The target is the PqqA binding protein from Alphaproteobacteria.

Target sequence: MSVDPNEKPFLPRGVRLHFDKVRDDWVLLAPERAIRLDDIGLAILNELDGERSLSMIATSLAEKYGAPADQVATDCVEFLQSLVDRRFVELRQ

Starting minibinder: MKILERLVEFVKNRFSEIKLLVKEEDEVAILTKKYLIRFILDKKQNIVFVLIERKEKIDNLDKLLLPGSFDADDYDYIIEKIEEALSQ

Folding the sequences together gives this model.
């Protein structure tokens, strides 16, 4: 499903952003897999609260990092789309 | 008994030698001769995450013998899945 910028992304039950003390690194834990996160993925996932839309999150990140808003929005959509397809992230109206 | 304490006791009884690399209220990492076994408790969701990997493959999350999340109340099922993973 295509990610709609007006929808509100969140981590569903059974998915958790976790600091792995053995590897000293951030991982995304899910029911059937675990994946490592780079700094950009971590920054985006830390903004997920199920209350703000993707567009609001992208605007906030663009301001925080002093980056072009259109590019940040594109990066957020692409990143979150990949996680929605893999069922790490869900969307609500 | 708390779920992580029960799971640690299971591992201690299952393996002759173990080393606790991490021992915190909601996270335990146990090194056996062949495996790194981790239990991570999410108290809010009442879920235990279990990760099992061979020691020689620790840097490869795609090679986990078990990545799983389980109801923290279902000790017997968690043990069943751990034994299945170890028999691979």
């Amino acid at each position: 499903m295509s990610v709609d910028p007006n929808e509100k992304p969140f981590l569903p039950r059974g998915v958790r952003l976790h600091f792995d003390k053995v590897r000293d690194d951030w991982v995304l834990l899910a029911p059937e897999r675990a994946i490592r996160l780079d700094d950009i993925g971590l920054a985006i996932l830390n903004e997920l609260d199920g209350e703000r839309s993707l567009s609001m999150i992208a605007t906030s990140l663009a301001e925080k990092y002093g980056a072009p808003a259109d590019q940040v929005a594109t990066d957020c959509v692409e990143f979150l789309q990949s996680l929605v397809d893999r069922r790490f992230v869900e969307l609500r109206q | 008994m708390k779920i992580l304490e029960r799971l640690v006791e299971f591992v201690k009884n299952r393996f002759s030698e173990i080393k606790l690399l991490v021992k915190e209220e909601d996270e335990v990492a146990i090194l056996t001769k062949k495996y790194l076994i981790r239990f991570i408790l999410d108290k809010k969701q009442n879920i235990v995450f279990v990760l099992i990997e061979r020691k020689e493959k620790i840097d490869n999350l795609d090679k986990l013998l078990l990545p799983g999340s389980f109801d923290a109340d279902d000790y017997d099922y968690i043990i069943e899945k751990i034994e299945e993973a170890l028999s691979q």

Every structure and outcome here is a computed prediction, and none rests on a binding measurement.

## Design 1: positions 47 and 64

The starting binder, our first incumbent, gets two replacements: I to N at position 47 and L to I at position 64. I47, on strand 4, rests against target R13, while L64, in a loop, only grazes target A34.

Predicted affinity decreases, so neither is kept. I64 behaves much like the leucine, but N47 leaves R13 and just brushes target G14. The salt bridge from binder D42 to target R16 also disappears. Lost packing at 47 is a plausible cause, though the replacements are not tested separately.

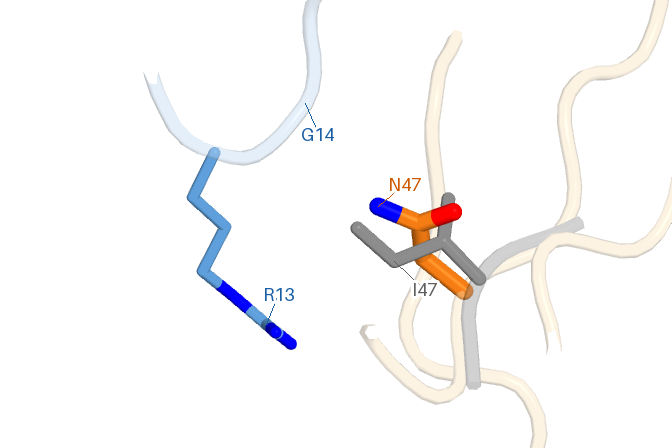
I to N at position 47 near target R13 and G14, with the old side chain gray, the new one orange and target residues blue. These views use one predicted model apiece and draw its polar contacts as dashes; the description keeps to bonds found in a majority of the models.

## Design 2: position 49

The replacement is F to R at position 49 on strand 4, where the phenyl ring lies across target G14, R16 and L29.

This design underperforms badly in silico and is dropped. The binder cannot be placed reliably on the target, so there are no new contacts to read. Arginine probably costs the ring's packing while putting a positive charge beside target R16.

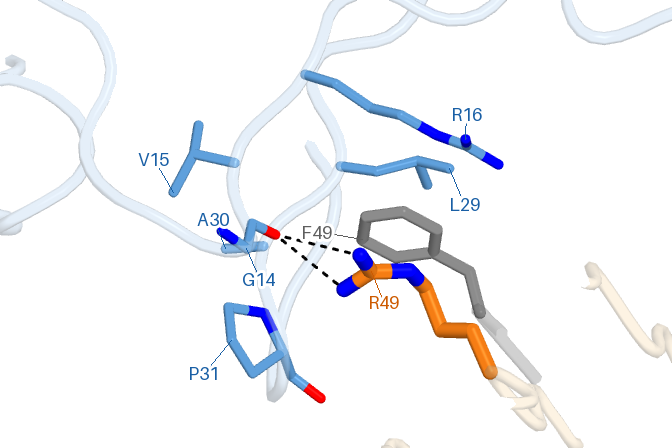
F to R at position 49, with target G14, V15, R16, L29, A30 and P31.

## Design 3: positions 61 and 67

L to Y at position 61 comes with P to D at position 67. Loop residue L61 nestles against target A34, I35 and R36, and P67 on strand 5 meets target E32 and R33.

Predicted binding is greatly reduced, and the incumbent stays. No dependable bound arrangement emerges. Tyrosine may be too bulky for the leucine's place, or aspartate may be repelled by target E32, but neither can be singled out.

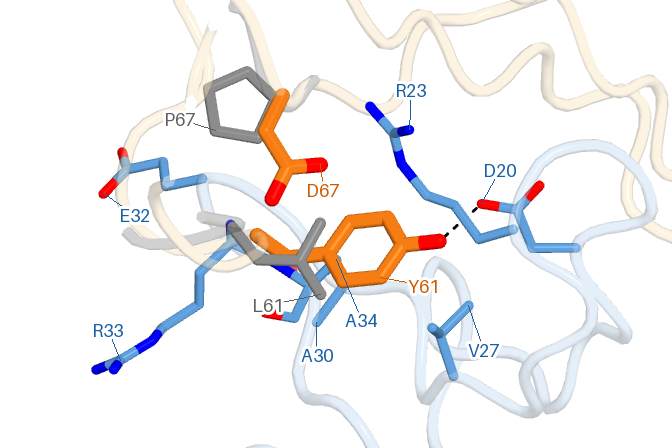
L to Y at position 61 and P to D at position 67, with target residues including R23, E32, R33 and A34.

## Design 4: position 38

R to E at position 38 reverses a charge on strand 3. The arginine forms a salt bridge with target D20 but also sits close to the positive target R23.

Predicted affinity increases, making this the incumbent. E38 pairs with R23 and touches target V22, at the price of lying near the negative D20. Binder E27 gains a hydrogen bond to the backbone of target K21, while binder I58 loses its backbone bond to R23. Apparently, suiting R23 matters more here than suiting D20.

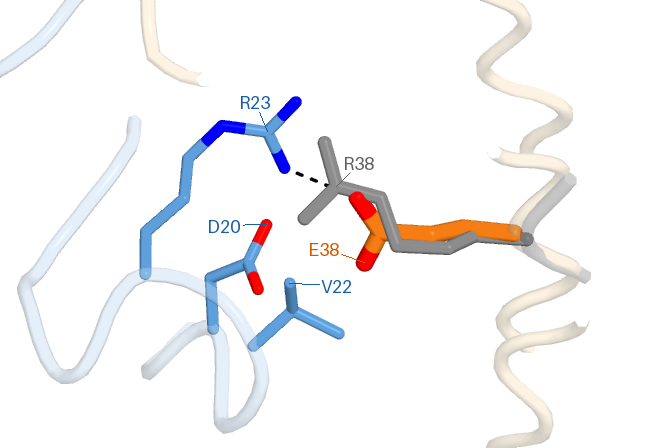
R to E at position 38, beside target D20, V22 and R23.

## Design 5: position 53

E to D at position 53 shortens a strand 4 side chain that also forms a salt bridge with target R23.

Predicted binding is essentially unchanged, so E53 stays. Aspartate makes the same bridge, with some contacts gained and others lost elsewhere. Either length seems workable, perhaps because the long arginine side chain can adjust.

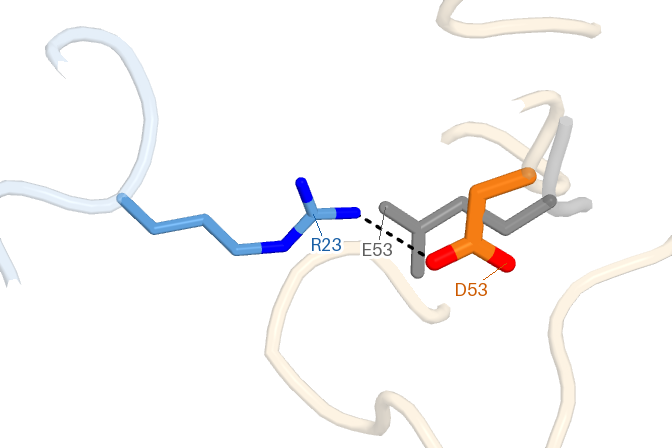
E to D at position 53, next to target R23.

## Design 6: position 49

F to S at position 49 puts a small polar group in place of the ring covering target G14, R16 and L29.

Predicted affinity is much lower, and F49 is retained. Serine hydrogen bonds to R16, and binder I40 now reaches L29, but the ring's packing is gone. Since an uncharged replacement also does so poorly, the missing nonpolar surface is probably a problem shared with design 2.

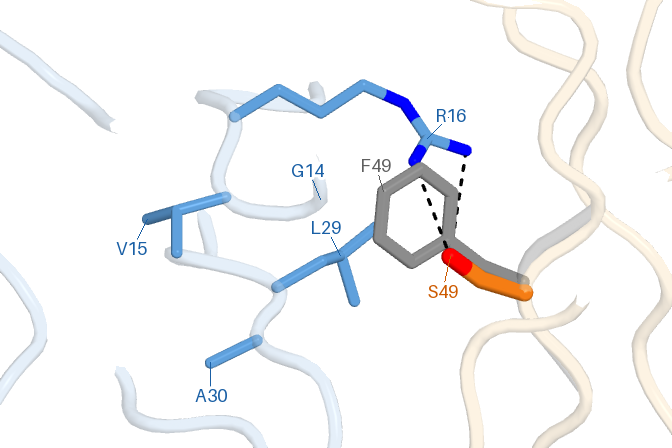
F to S at position 49, with target G14, V15, R16, L29 and A30.

## Design 7: position 38

E to L at position 38 replaces the glutamate that bridges to target R23, contacts target V22 and lies near target D20.

The design underperforms the incumbent in silico and is set aside. Leucine makes only glancing contact with D20, and binder E27 loses its bond to the target K21 backbone. Any relief from repulsion by D20 seems too small to pay for giving up R23 and V22.

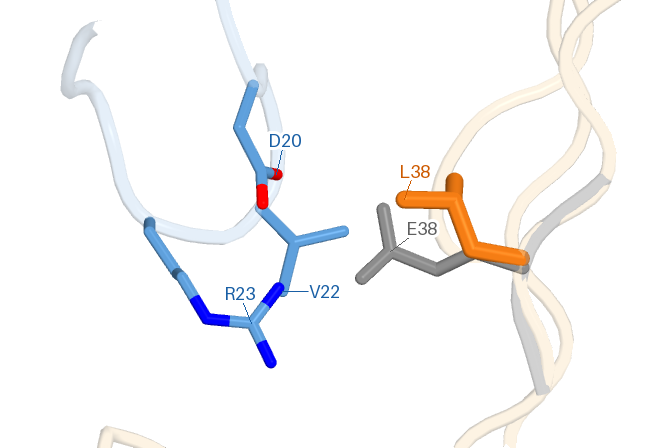
E to L at position 38, among target D20, V22 and R23.

## Design 8: positions 29 and 61

This design combines A to W at position 29 with L to V at position 61. A29, on strand 2, hardly reaches target V22. In the incumbent, L61 lies against target R23, A34, I35 and R36.

Predicted affinity decreases sharply, and both are discarded. W29 spreads over target D20, K21 and V22, but the binder's own V22 and E24 stop packing against K21. V61 keeps only R36. The tryptophan may crowd its neighbors, the shorter valine may leave a gap, or both.

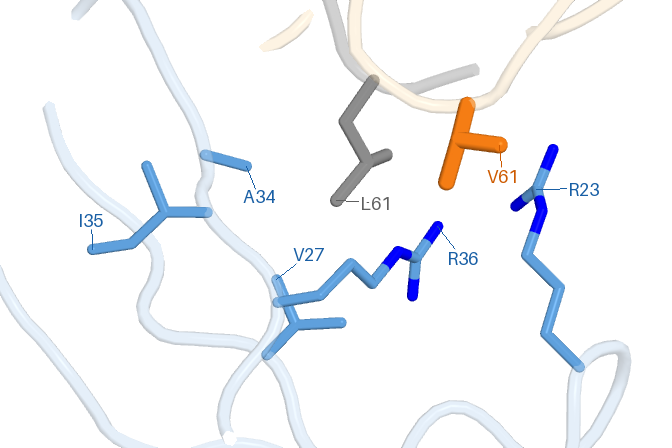
L to V at position 61, with target R23, V27, A34, I35 and R36.

## Design 9: position 47

I to D at position 47 puts an acid where isoleucine leans on target R13.

Predicted binding is strongly reduced, so I47 remains. Aspartate does form a salt bridge with R13, while binder Q45 trades its hydrogen bond to the target G14 backbone for one to R13. Together with the asparagine in design 1, this suggests that the position needs nonpolar packing. Arginine has a hydrocarbon stem as well as a charged tip, and an ion pair may not repay the cost of stripping water from a carboxylate.

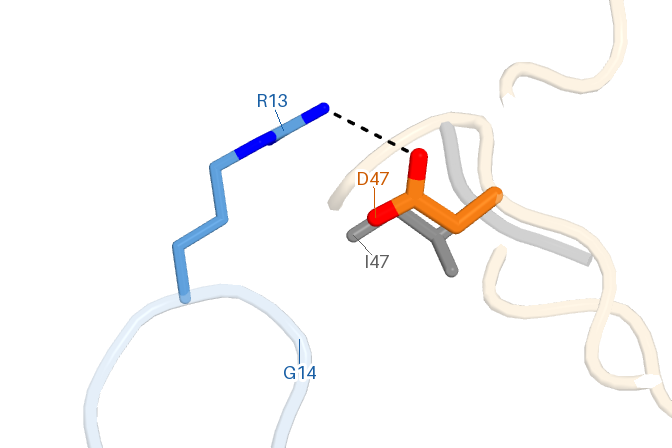
I to D at position 47, near target R13 and G14.

## Design 10: positions 38 and 59

E to R at position 38 restores the starting residue, alongside D to E at position 59. E38 pairs with target R23 and touches target V22, while loop residue D59 forms a salt bridge with target R36.

In silico, this design underperforms by a wide margin, leaving the incumbent in place. R38 again bridges to target D20 with R23 close by, and E59 only skims R23 and R36. Design 4 already shows that arginine is the poorer choice at 38. The larger gap here suggests that losing the R36 bridge adds to the cost.

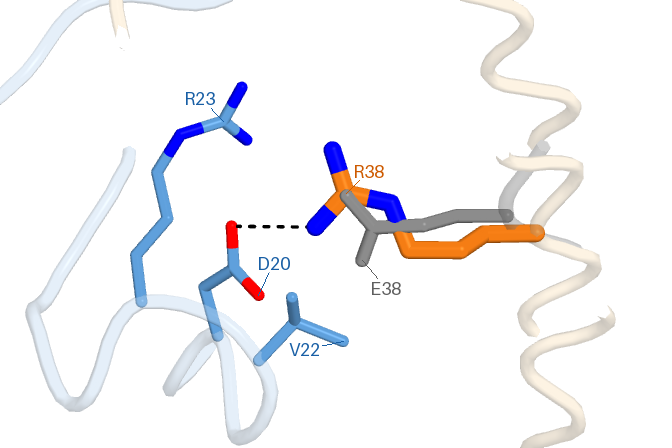
E to R at position 38, with target D20, V22 and R23.

## Design 11: position 38

E to Q at position 38 keeps the shape but removes the charge of the side chain sitting among target D20, V22 and R23.

Predicted affinity is about the same, and E38 carries forward. Glutamine hydrogen bonds to both D20 and R23 and still touches target V22. Binder E27 loses its bond to the target K21 backbone without evident penalty. Comparing R, E, L and Q, the likely requirement is a polar partner for R23 that also reaches V22, with negative charge optional.

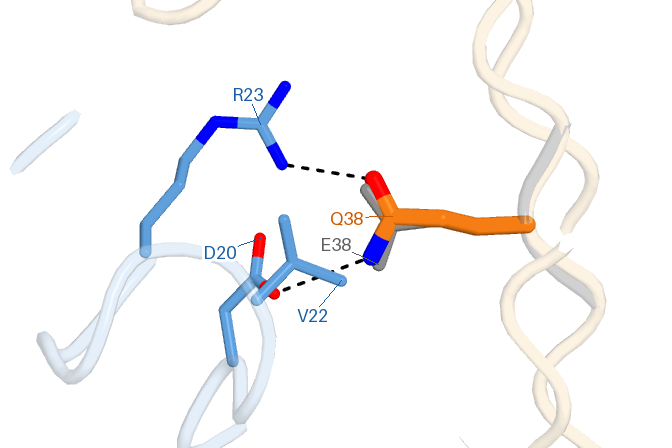
E to Q at position 38, beside target D20, V22 and R23.

## Design 12: position 71

D to E at position 71 lengthens a strand 5 residue that has no consistent contact with the target.

Predicted binding is improved, and this design becomes the incumbent. E71 forms a salt bridge with target R13, and binder Q45 adds a hydrogen bond to the target V15 backbone. The extra methylene probably brings the carboxylate within reach. Unlike design 9, this gives R13 an acidic partner while leaving binder I47 in place.

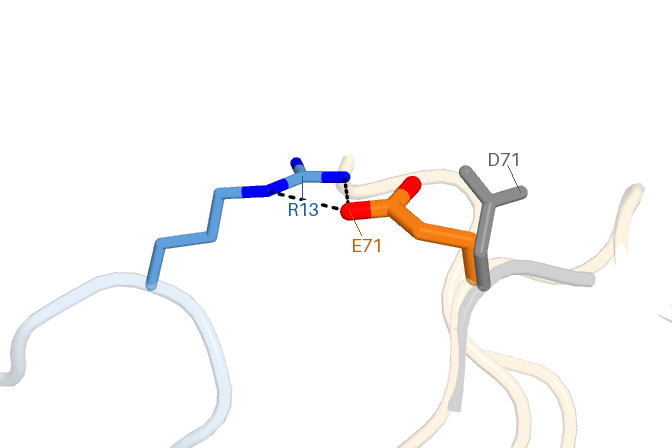
D to E at position 71, with target R13.

## Design 13: positions 40 and 42

Both replacements are on strand 3: I to Y at position 40 and D to K at position 42. I40 contacts target H18, and D42 lies against target R16 in a salt bridge.

Predicted affinity is far lower, so neither survives. Y40 touches target H18 and L29 and hydrogen bonds to target D20. K42 bonds to H18 and stays against R16, now without the bridge. Binder E27 loses its hydrogen bonds to H18 and the target K21 backbone. The charge reversal and the tyrosine's bulk are both reasonable suspects.

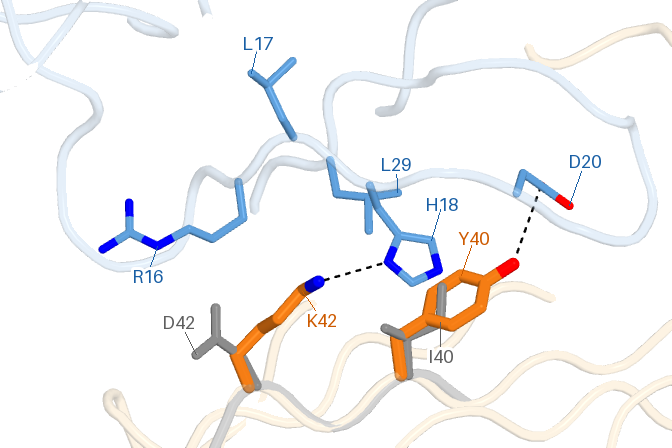
I to Y at position 40 and D to K at position 42, with target R16, L17, H18, D20 and L29.

## Design 14: positions 57 and 69

K to N at position 57 accompanies S to A at position 69. K57, in a loop, makes no lasting target contact. S69, on strand 5, touches target G14 and hydrogen bonds to its backbone.

The pair outperforms the incumbent in silico, and both carry forward. N57 still has no stable partner on the target. A69 gives up the hydrogen bond but fits against target G14 and P31. A methyl group may suit that spot better than a hydroxyl, although removing a lysine could also help against an arginine-rich surface, so the credit cannot be assigned.

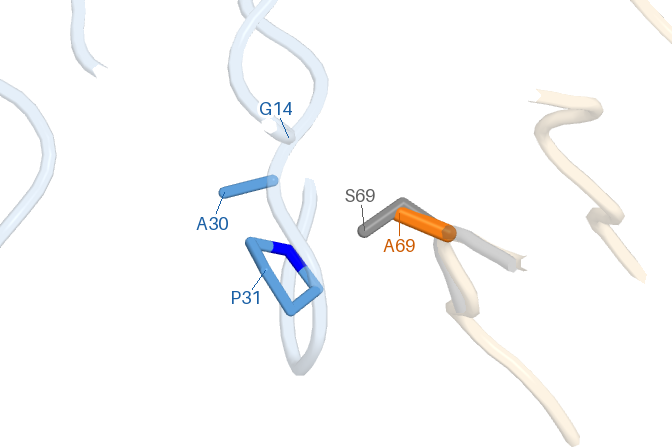
S to A at position 69, near target G14, A30 and P31.

## Design 15: position 49

F to Y at position 49 adds a hydroxyl to the ring, which now contacts target G14, V15, R16 and L29.

Predicted affinity decreases, and phenylalanine stays. Tyrosine keeps most of the packing and hydrogen bonds to the G14 backbone, but it loses V15, as does binder Q45. Keeping the ring probably explains why the loss is milder than with arginine or serine, while making room for the hydroxyl may disturb the fit.

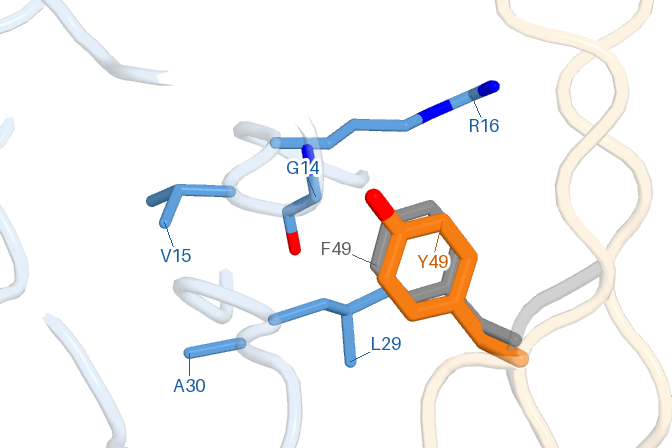
F to Y at position 49, with target G14, V15, R16, L29 and A30.

## Design 16: position 51

L to W at position 51 enlarges a strand 4 side chain that sits against target L29.

Predicted binding is greatly reduced, and the incumbent holds. Tryptophan reaches target D20, R23, V27, L29 and A34, so the contacts alone do not explain the loss. One possibility is that the large ring intrudes on the charged groups around R23.

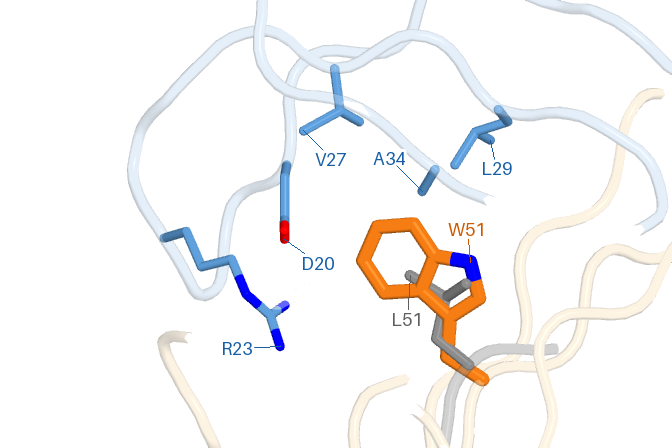
L to W at position 51, among target D20, R23, V27, L29 and A34.

## What the predictions favor

The best overall is design 14, with much higher predicted affinity than the starting binder and a confidently modelled interface. It carries R to E at position 38, K to N at position 57, S to A at position 69 and D to E at position 71.

Final sequence: MKILERLVEFVKNRFSEIKLLVKEEDEVAILTKKYLIEFILDKKQNIVFVLIERKENIDNLDKLLLPGAFEADDYDYIIEKIEEALSQ

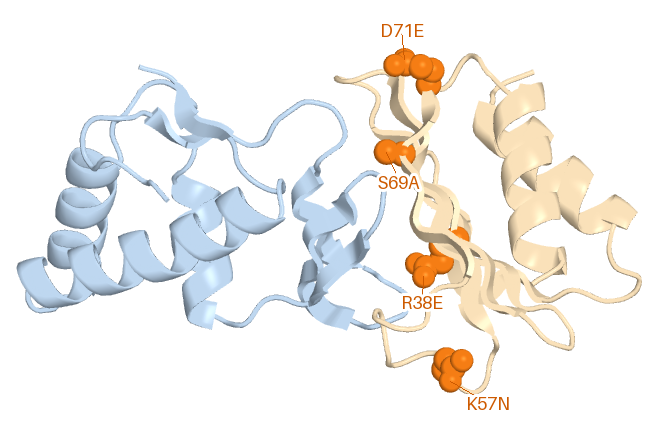
The whole final complex, with the target pale blue, the binder pale orange and side chains that differ from the start as orange spheres.

The predictions favor a nonpolar stripe along binder strand 4: isoleucine at 47 against target R13, phenylalanine at 49 over target G14 to R16 and L29, and leucine at 51 against L29. Leucine at 61, proline at 67 and alanine at 69 extend the packing, though the evidence for them comes from paired replacements.

Around that stripe, the favored binder offers partners to the target's arginines: glutamate at 71 for R13, and glutamate or glutamine at 38 plus either acid at 53 for R23. Aspartates at 42 and 59 serve target R16 and R36, again with support only from paired replacements.

The predictions argue against polar or charged residues at 47 and 49, arginine or leucine at 38, and tryptophan at 51. Less certainly, they also disfavor lysine at 42 and large aromatics at 29, 40 and 61. On this target, a new salt bridge or hydrogen bond is most likely to improve predicted binding when it leaves the existing packing intact.